# Mutating a minibinder against an Aeromicrobium dehydrogenase

The target was a 3-hydroxyacyl-CoA dehydrogenase from Aeromicrobium, possibly a single domain of it.

Target sequence: MLTATALHLRPQPLEQDQIALPIPPAPPVLPVVVERGDSGELRQRAARFAQAVAEVLHGHRPARQLGPWLAADVYDQLLLHLRGRRAAPSRHRVRVASVHVEMIHRRAAEIAVRLVHGGRSTALALRLDLDRDAPHGPIWRCTALTWA

Starting binder, 74 residues: MNRLIIILIRMYILMISEEKDKEKKKILYEDLLSYVEKVIKKLKKSSNSAEDKEFLKELEKLREEIKEKLKELE

The two are predicted to dock like this:
Amino acid sequence: MLTATALHLRPQPLEQDQIALPIPPAPPVLPVVVERGDSGELRQRAARFAQAVAEVLHGHRPARQLGPWLAADVYDQLLLHLRGRRAAPSRHRVRVASVHVEMIHRRAAEIAVRLVHGGRSTALALRLDLDRDAPHGPIWRCTALTWA
Amino acid sequence: MNRLIIILIRMYILMISEEKDKEKKKILYEDLLSYVEKVIKKLKKSSNSAEDKEFLKELEKLREEIKEKLKELE
């Protein structure tokens, strides 16, 4: 579904970028509805999402790929960050080393992420909220994001 | 957003606590302290909502915690 939908109107990324990236394009991590008591699945999906966010922050993934799972102000925050950094891709891979998921309630989670980049640990924090009114069914959406 | 900033700072405190190199650990705490001081400074310039006052109290607590960790490394 995602591949077929993306192909008919999507501009082709630069062909050289596909060869240069050590990380293959991964499917986006959310839109799975997670019930209370299935925290392992949410944790795994949060880890994949956090990996994708980290890749965007380091210039290894286009921010547009995350748009469906980001609140508008979070997307704008990412774009502003990339503009300030001159959007040059980092020479070092980034990897999610651990995630901690805290369910605030059934429809909200706060996630702490430890990243490893160039041998250094850094941190990422994000908030996910379940959007039950999304046009294609319920979807977890990142509504706040911060990093240092 | 306030809760996420607290979560981020606490994650850094945890990561730095696991660093084995004493001099590197000191540098990391100093960098984190600088970040926390900047957040406190920015917050004091904004409005004085009850939420902001609670956030400030928590930031000041974290600031003192980091200072104590730095004293332990002297």

The binder's first helix lay against target strands that include Glu110 to Arg114, Ser121 to Arg127 and Ala144 to Trp147, followed by Ala148. All structures and binding effects here came from computer prediction, not from experiment. Each candidate was made by mutating the best design so far, called the parent, and was compared with it.

## Candidate 1: Leu4Val and Met15Ser

In the first helix, Leu4 rested on the target's Ala125 to Arg127, Ala144 and Leu145, while Met15 covered Arg114 and Ser121 to Ala123. The candidate was predicted to bind far more loosely than the parent. No reliable bound structure emerged. Both side chains became shorter, probably sacrificing nonpolar contact at both ends of the interface.

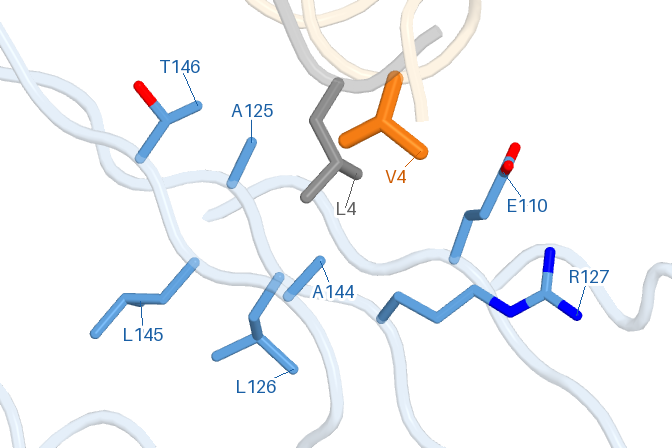
Leu4Val overlaid on the parent's pose near target Ala125, Arg127 and Leu145, with the old side chain gray, the new one orange and target residues blue. These views use one predicted model apiece and draw its polar contacts as dashes; the discussion ignores those that don't recur across predictions.

## Candidate 2: Ile7Asn and Leu8Gly

Ile7 touched the target's Glu110 and Ala112, and Leu8 lay against Ala123, Leu124 and Thr146 to Ala148. These mutations produced much looser modelled binding, with no dependable placement. Asparagine is polar, and glycine lacks a side chain and destabilizes helices, so either could have undermined the nonpolar face.

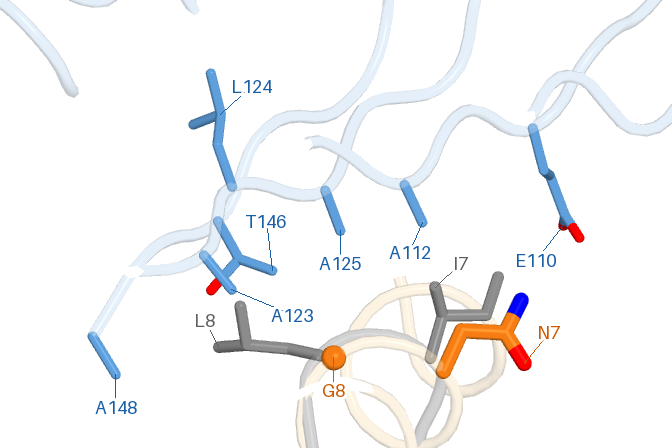
Ile7Asn and Leu8Gly overlaid on the parent's pose near target Ala112, Ala123 and Thr146.

## Candidate 3: Leu4Ile, Ile7Phe and Met15Gln

Leu4, Ile7 and Met15 ran along the binding face, meeting the target around Ala125, Ala112 and Ala123 respectively. Following these mutations, the target was expected to be bound far worse, and the binder's position was uncertain. Phenylalanine may have crowded the strands, or glutamine may have been too polar, but the effects could not be separated.

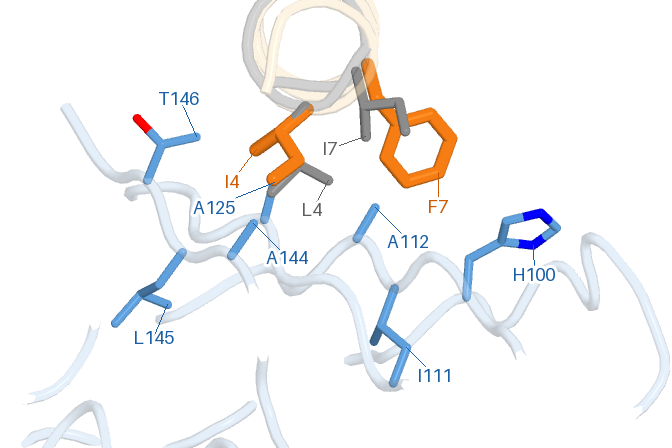
Leu4Ile and Ile7Phe overlaid on the parent's pose near target Ala112, Ala125 and Thr146.

## Candidate 4: Leu4Tyr, Ile5His and Tyr12Trp

Beside Leu4, Ile5 only grazed the target's Thr146. Tyr12 contacted Thr122, Ala123 and Ala148 and hydrogen-bonded to the Ala123 backbone. This binder was predicted to bind much less avidly, and it lacked a credible docked structure. Larger rings at positions 4 and 12 may not have fitted, and tryptophan removed the tyrosine hydroxyl.

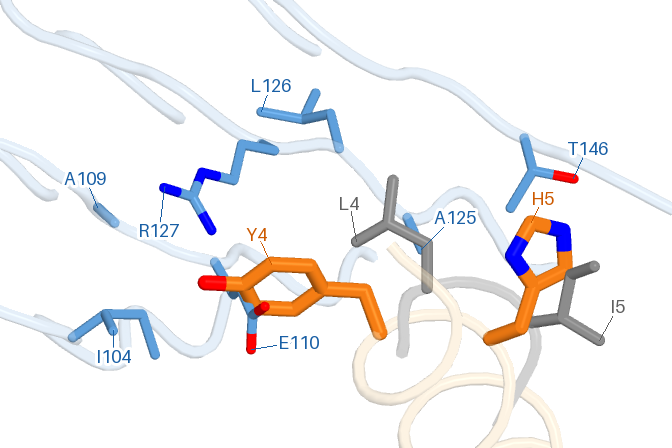
Leu4Tyr and Ile5His overlaid on the parent's pose near target Glu110, Arg127 and Thr146.

## Candidate 5: Arg3Phe, Ile7Pro and Tyr12Asn

Arg3 formed a salt bridge with the target's Glu110, which Ile7 also touched, and Tyr12 held the Ala123 backbone. The calculation suggested far poorer binding and gave no trustworthy complex. Each mutation was a plausible cause: phenylalanine cannot form a salt bridge, proline disrupts helices, and asparagine lacks tyrosine's reach.

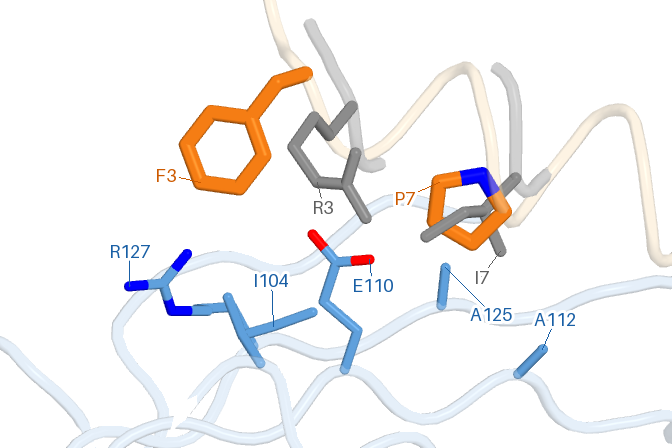
Arg3Phe and Ile7Pro near target Glu110, Ala112 and Arg127.

## Candidate 6: Leu8Ser, Met11Phe and Tyr35Phe

Leu8 sat centrally in the interface, Met11 lay on the target's Ala112 and Ala123, and Tyr35, in the second helix, brushed Ala148. I'd call this a heavy loser for predicted binding. With no convincing complex to inspect, the likeliest explanations were the lost leucine surface or a rigid ring replacing flexible methionine.

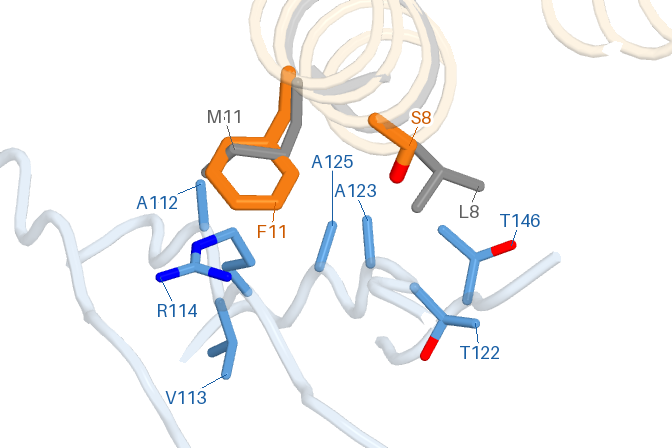
Leu8Ser and Met11Phe overlaid on the parent's pose near target Ala112, Ala123 and Thr146.

## Candidate 7: Leu4Ile and Ile7Val

Leu4 and Ile7 sat one helical turn apart, over the target's Ala125 region and Glu110 and Ala112 respectively. The candidate was predicted to bind far more tightly and became the parent.

The binder settled a little differently. Ile4 gained the target's Glu110 and Thr146 while leaving Leu145, and Val7 added Ala125. Met11 reached Val113, although Arg3 no longer lay against Glu110. Compact, branched side chains probably let the helix fit the strands more closely, though neither mutation was tested alone. Since candidate 3 also carried Ile4, its failure more likely involved Phe7 or Gln15.

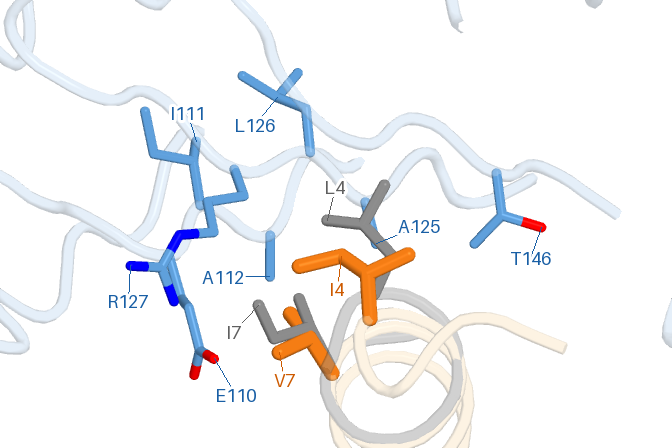
Leu4Ile and Ile7Val near target Glu110, Ala112 and Ala125, with the old binder overlaid on the new pose.

## Candidate 8: Met11Tyr, Lys24Leu and Lys42Glu

Met11 now nestled among the target's His100, Ala112 to Arg114 and Ala123. Lys24 and Lys42, in the second helix, had no consistent target contacts. The mutations produced much looser computed binding and no reliable pose. Tyr11 was the natural suspect, since candidate 6 also put a ring here, but neither candidate isolated it.

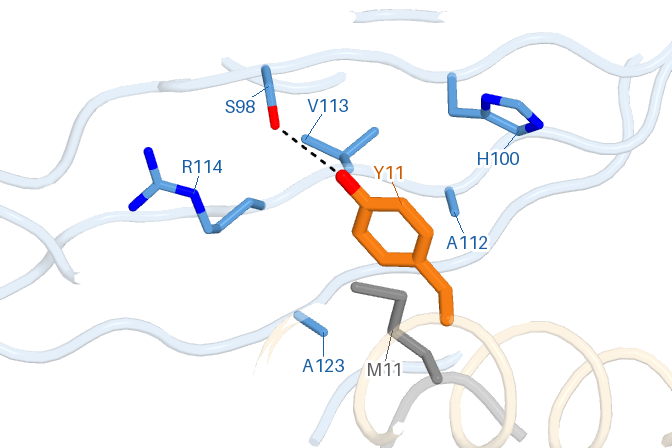
Met11Tyr near target His100, Ala112, Arg114 and Ala123.

## Candidate 9: Ile27Phe and Lys71Arg

Neither Ile27, in the second helix, nor Lys71, in the third, regularly touched the target. With these mutations, the target was expected to be bound about as well as before, so the parent stayed. The binder moved somewhat, but neither new side chain engaged the target, which likely explained the indifference.

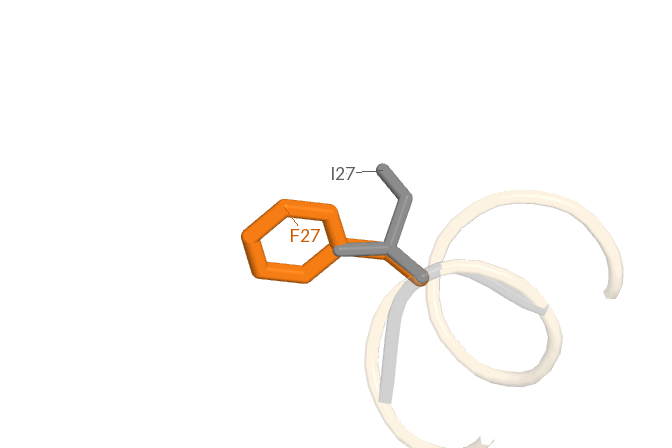
Ile27Phe with the old binder overlaid on the new pose and no target residue close enough to draw.

## Candidate 10: Ile5Val and Ile27Phe

Ile5 skimmed the target's Thr146, and Ile27 stood clear of the interface. This binder was predicted to bind about as avidly as the parent, which was kept. Despite some repositioning, Val5 still only skimmed Thr146 and Phe27 found no partner. Position 5 seemed peripheral enough to spare a methyl group.

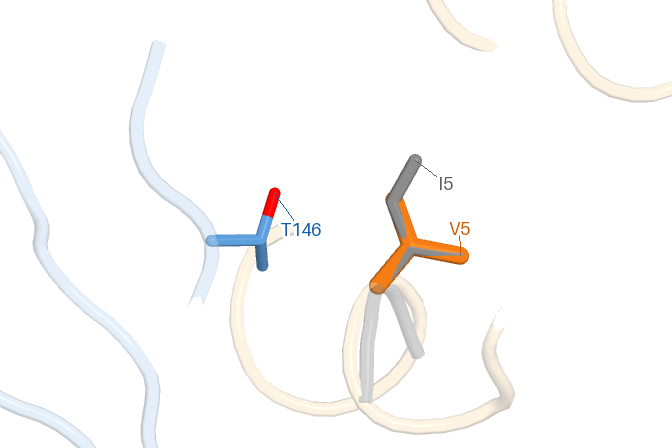
Ile5Val beside target Thr146.

## Candidate 11: Asn2Arg and Leu28Trp

Asn2, at the start of the first helix, lightly touched the target's Ala144, while Leu28, in the second, had no lasting contact. The modelling suggested far poorer binding. Arg2 found no partner, Trp28 reached the target's Leu7, and the binder's Tyr12 lost a hydrogen bond to the Ala148 backbone. The bulky tryptophan may have gained its contact by pushing the binder out of a better position.

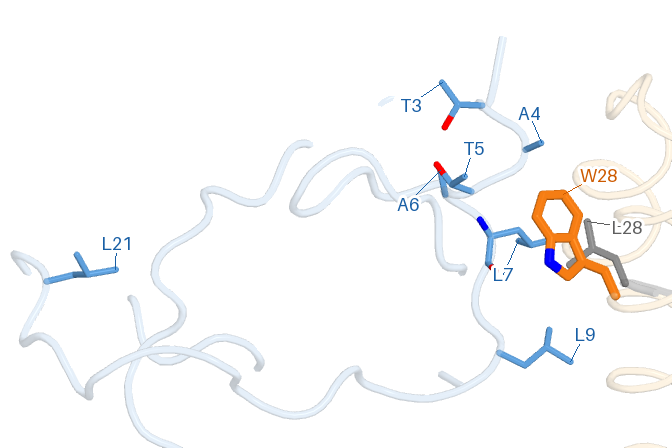
Leu28Trp near target Ala6, Leu7 and Leu9.

## Candidate 12: Met1Ser, Ile27Phe and Lys42Tyr

Met1, at the binder's tip, and Ile27 and Lys42, in the second helix, all lacked steady contact with this target. I'd call the combination a winner for predicted binding, and it became the parent.

The binder adopted a different pose, with Phe27 against the target's Arg120, where a ring can complement the flat, charged end of arginine. Ser1 and Tyr42 stayed off the interface. However, Phe27 had brought no gain in candidates 9 and 10, so it could not take sole credit, and the contacts did not explain the new pose.

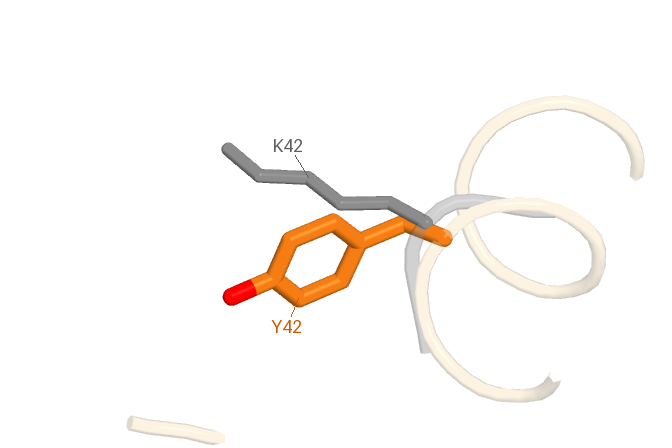
Lys42Tyr with the old binder overlaid on the new pose and no target residue near enough to show.

## Candidate 13: Tyr29Arg and Leu62Phe

Tyr29, in the second helix, grazed the target's Leu2, and Leu62, in the third, grazed Leu2 and Thr3. Predicted binding was on par with the parent, which stayed.

As the binder shifted, Arg29 formed a salt bridge with the target's Asp17, and Phe62 met Ile19 and Leu21. Meanwhile the binder's Arg10 left Leu9, and Tyr12 lost both its Thr122 contact and its bond to the Ala123 backbone. Gains and losses may have cancelled.

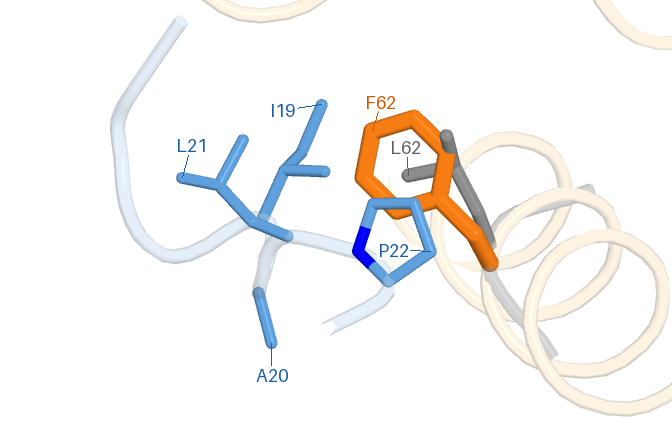
Leu62Phe near target Ile19 and Leu21, with the old binder overlaid on the new pose.

## Candidate 14: Leu62Met and Glu65Asp

In the third helix, Leu62 brushed the target's Leu2 and Thr3, and Glu65 brushed Thr3. The mutations produced roughly equivalent modelled binding and were not kept. Neither replacement held a contact, and the binder's Arg10 slipped off the target's Leu9. These marginal contacts apparently contributed little.

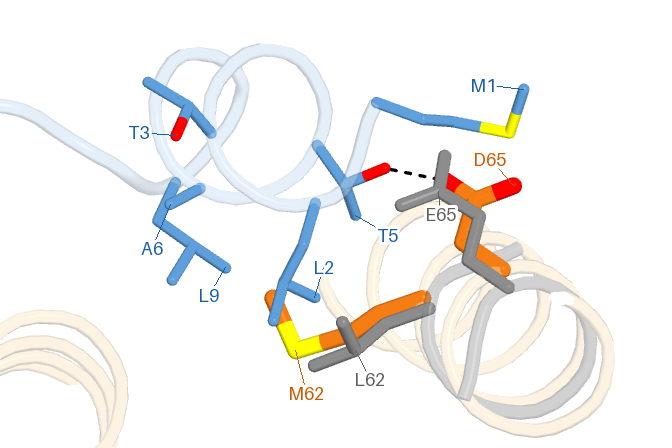
Leu62Met and Glu65Asp near target Leu2 and Thr3.

## Candidate 15: Arg10Phe and Tyr35Glu

The binder's Arg10, in the first helix, lay against the target's Ala6 and Leu9 to Pro11. Tyr35 now covered Thr146 to Ala148 and hydrogen-bonded to Thr146. After these mutations, the target was expected to be bound far worse.

Phe10 kept its neighbors except the target's Arg10, but Glu35 retained only Ala148. The binder moved, Leu8 left Ala148, and Tyr12 lost Thr122 and its Ala123 bond. Candidate 13 had tolerated those same Tyr12 losses, so removing the Tyr35 ring and hydroxyl was a plausible cause.

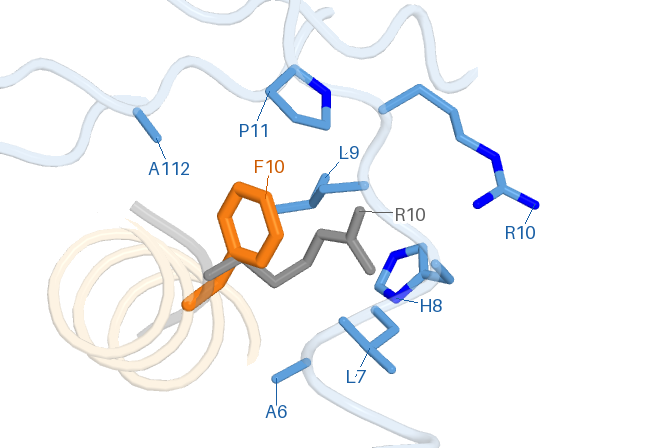
Arg10Phe near target Ala6, Leu9 and Pro11.

## Candidate 16: Ile4Arg, Arg10Tyr and Leu14Phe

Along the first helix, Ile4 covered the target's Ala125 to Arg127, Ala144 and Thr146, Arg10 faced Ala6 and Leu9 to Pro11, and Leu14 grazed His100. This binder was predicted to bind much less avidly.

Arg4 made a salt bridge with the target's Glu110 but sat near the positively charged Arg127. Tyr10 touched only Leu2 and Ala6, and Phe14 made no lasting contact. In the shifted pose, Met11 gained Arg114 while Val7 lost Glu110. Charge repulsion, a charged group on a nonpolar patch and the lost position 10 contacts may together have outweighed the salt bridge.

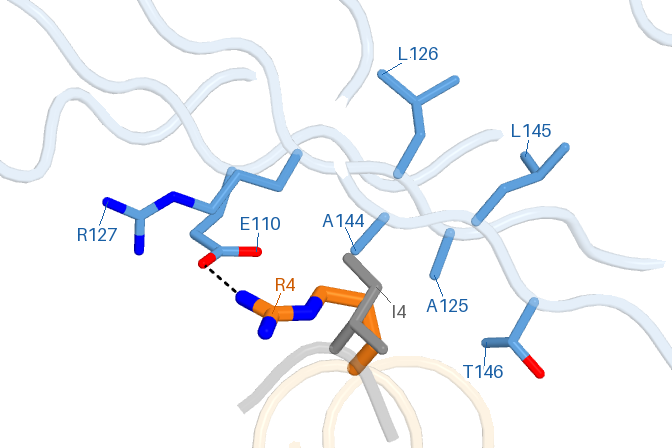
Ile4Arg near target Glu110, Ala125 and Arg127.

## What the target wants from a binder

Candidate 12 was the best design overall, carrying Met1Ser, Leu4Ile, Ile7Val, Ile27Phe and Lys42Tyr. Its interface was modelled with confidence, and its predicted binding far exceeded the starting binder's.

Final sequence: SNRIIIVLIRMYILMISEEKDKEKKKFLYEDLLSYVEKVIKYLKKSSNSAEDKEFLKELEKLREEIKEKLKELE

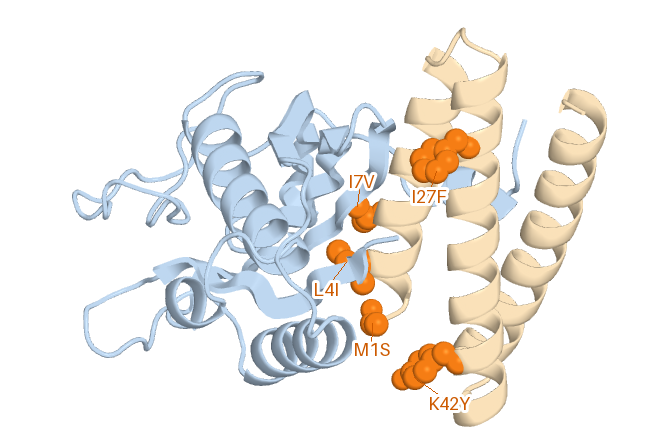
The final complex, with the target pale blue, the binder pale orange and side chains that differ from the start as orange spheres.

The predictions favored a first helix presenting nonpolar side chains of modest size to the target's strands: branched Ile4 and Val7 around Ala125, Leu8 against Ala123 to Ala125 and Thr146 to Ala148, and flexible Met11 and Met15 beside Ala123. Around this core, the binder's Arg3 paired with Glu110, Arg10 lay along the target's N-terminal segment, and Tyr12 bonded to the Ala123 backbone. The second helix added Tyr35 at Thr146, Phe27 at Arg120 and Leu28 at Ser121.

The predictions disfavored combinations with rings at binder positions 4, 7 or 11, polar or helix-breaking residues on the nonpolar face, or glutamate at 35. Changes at positions 5, 29, 62, 65 and 71 could be tolerated, and a new contact or salt bridge did not guarantee a gain. Because every candidate carried several mutations, these preferences for individual positions remain inferences.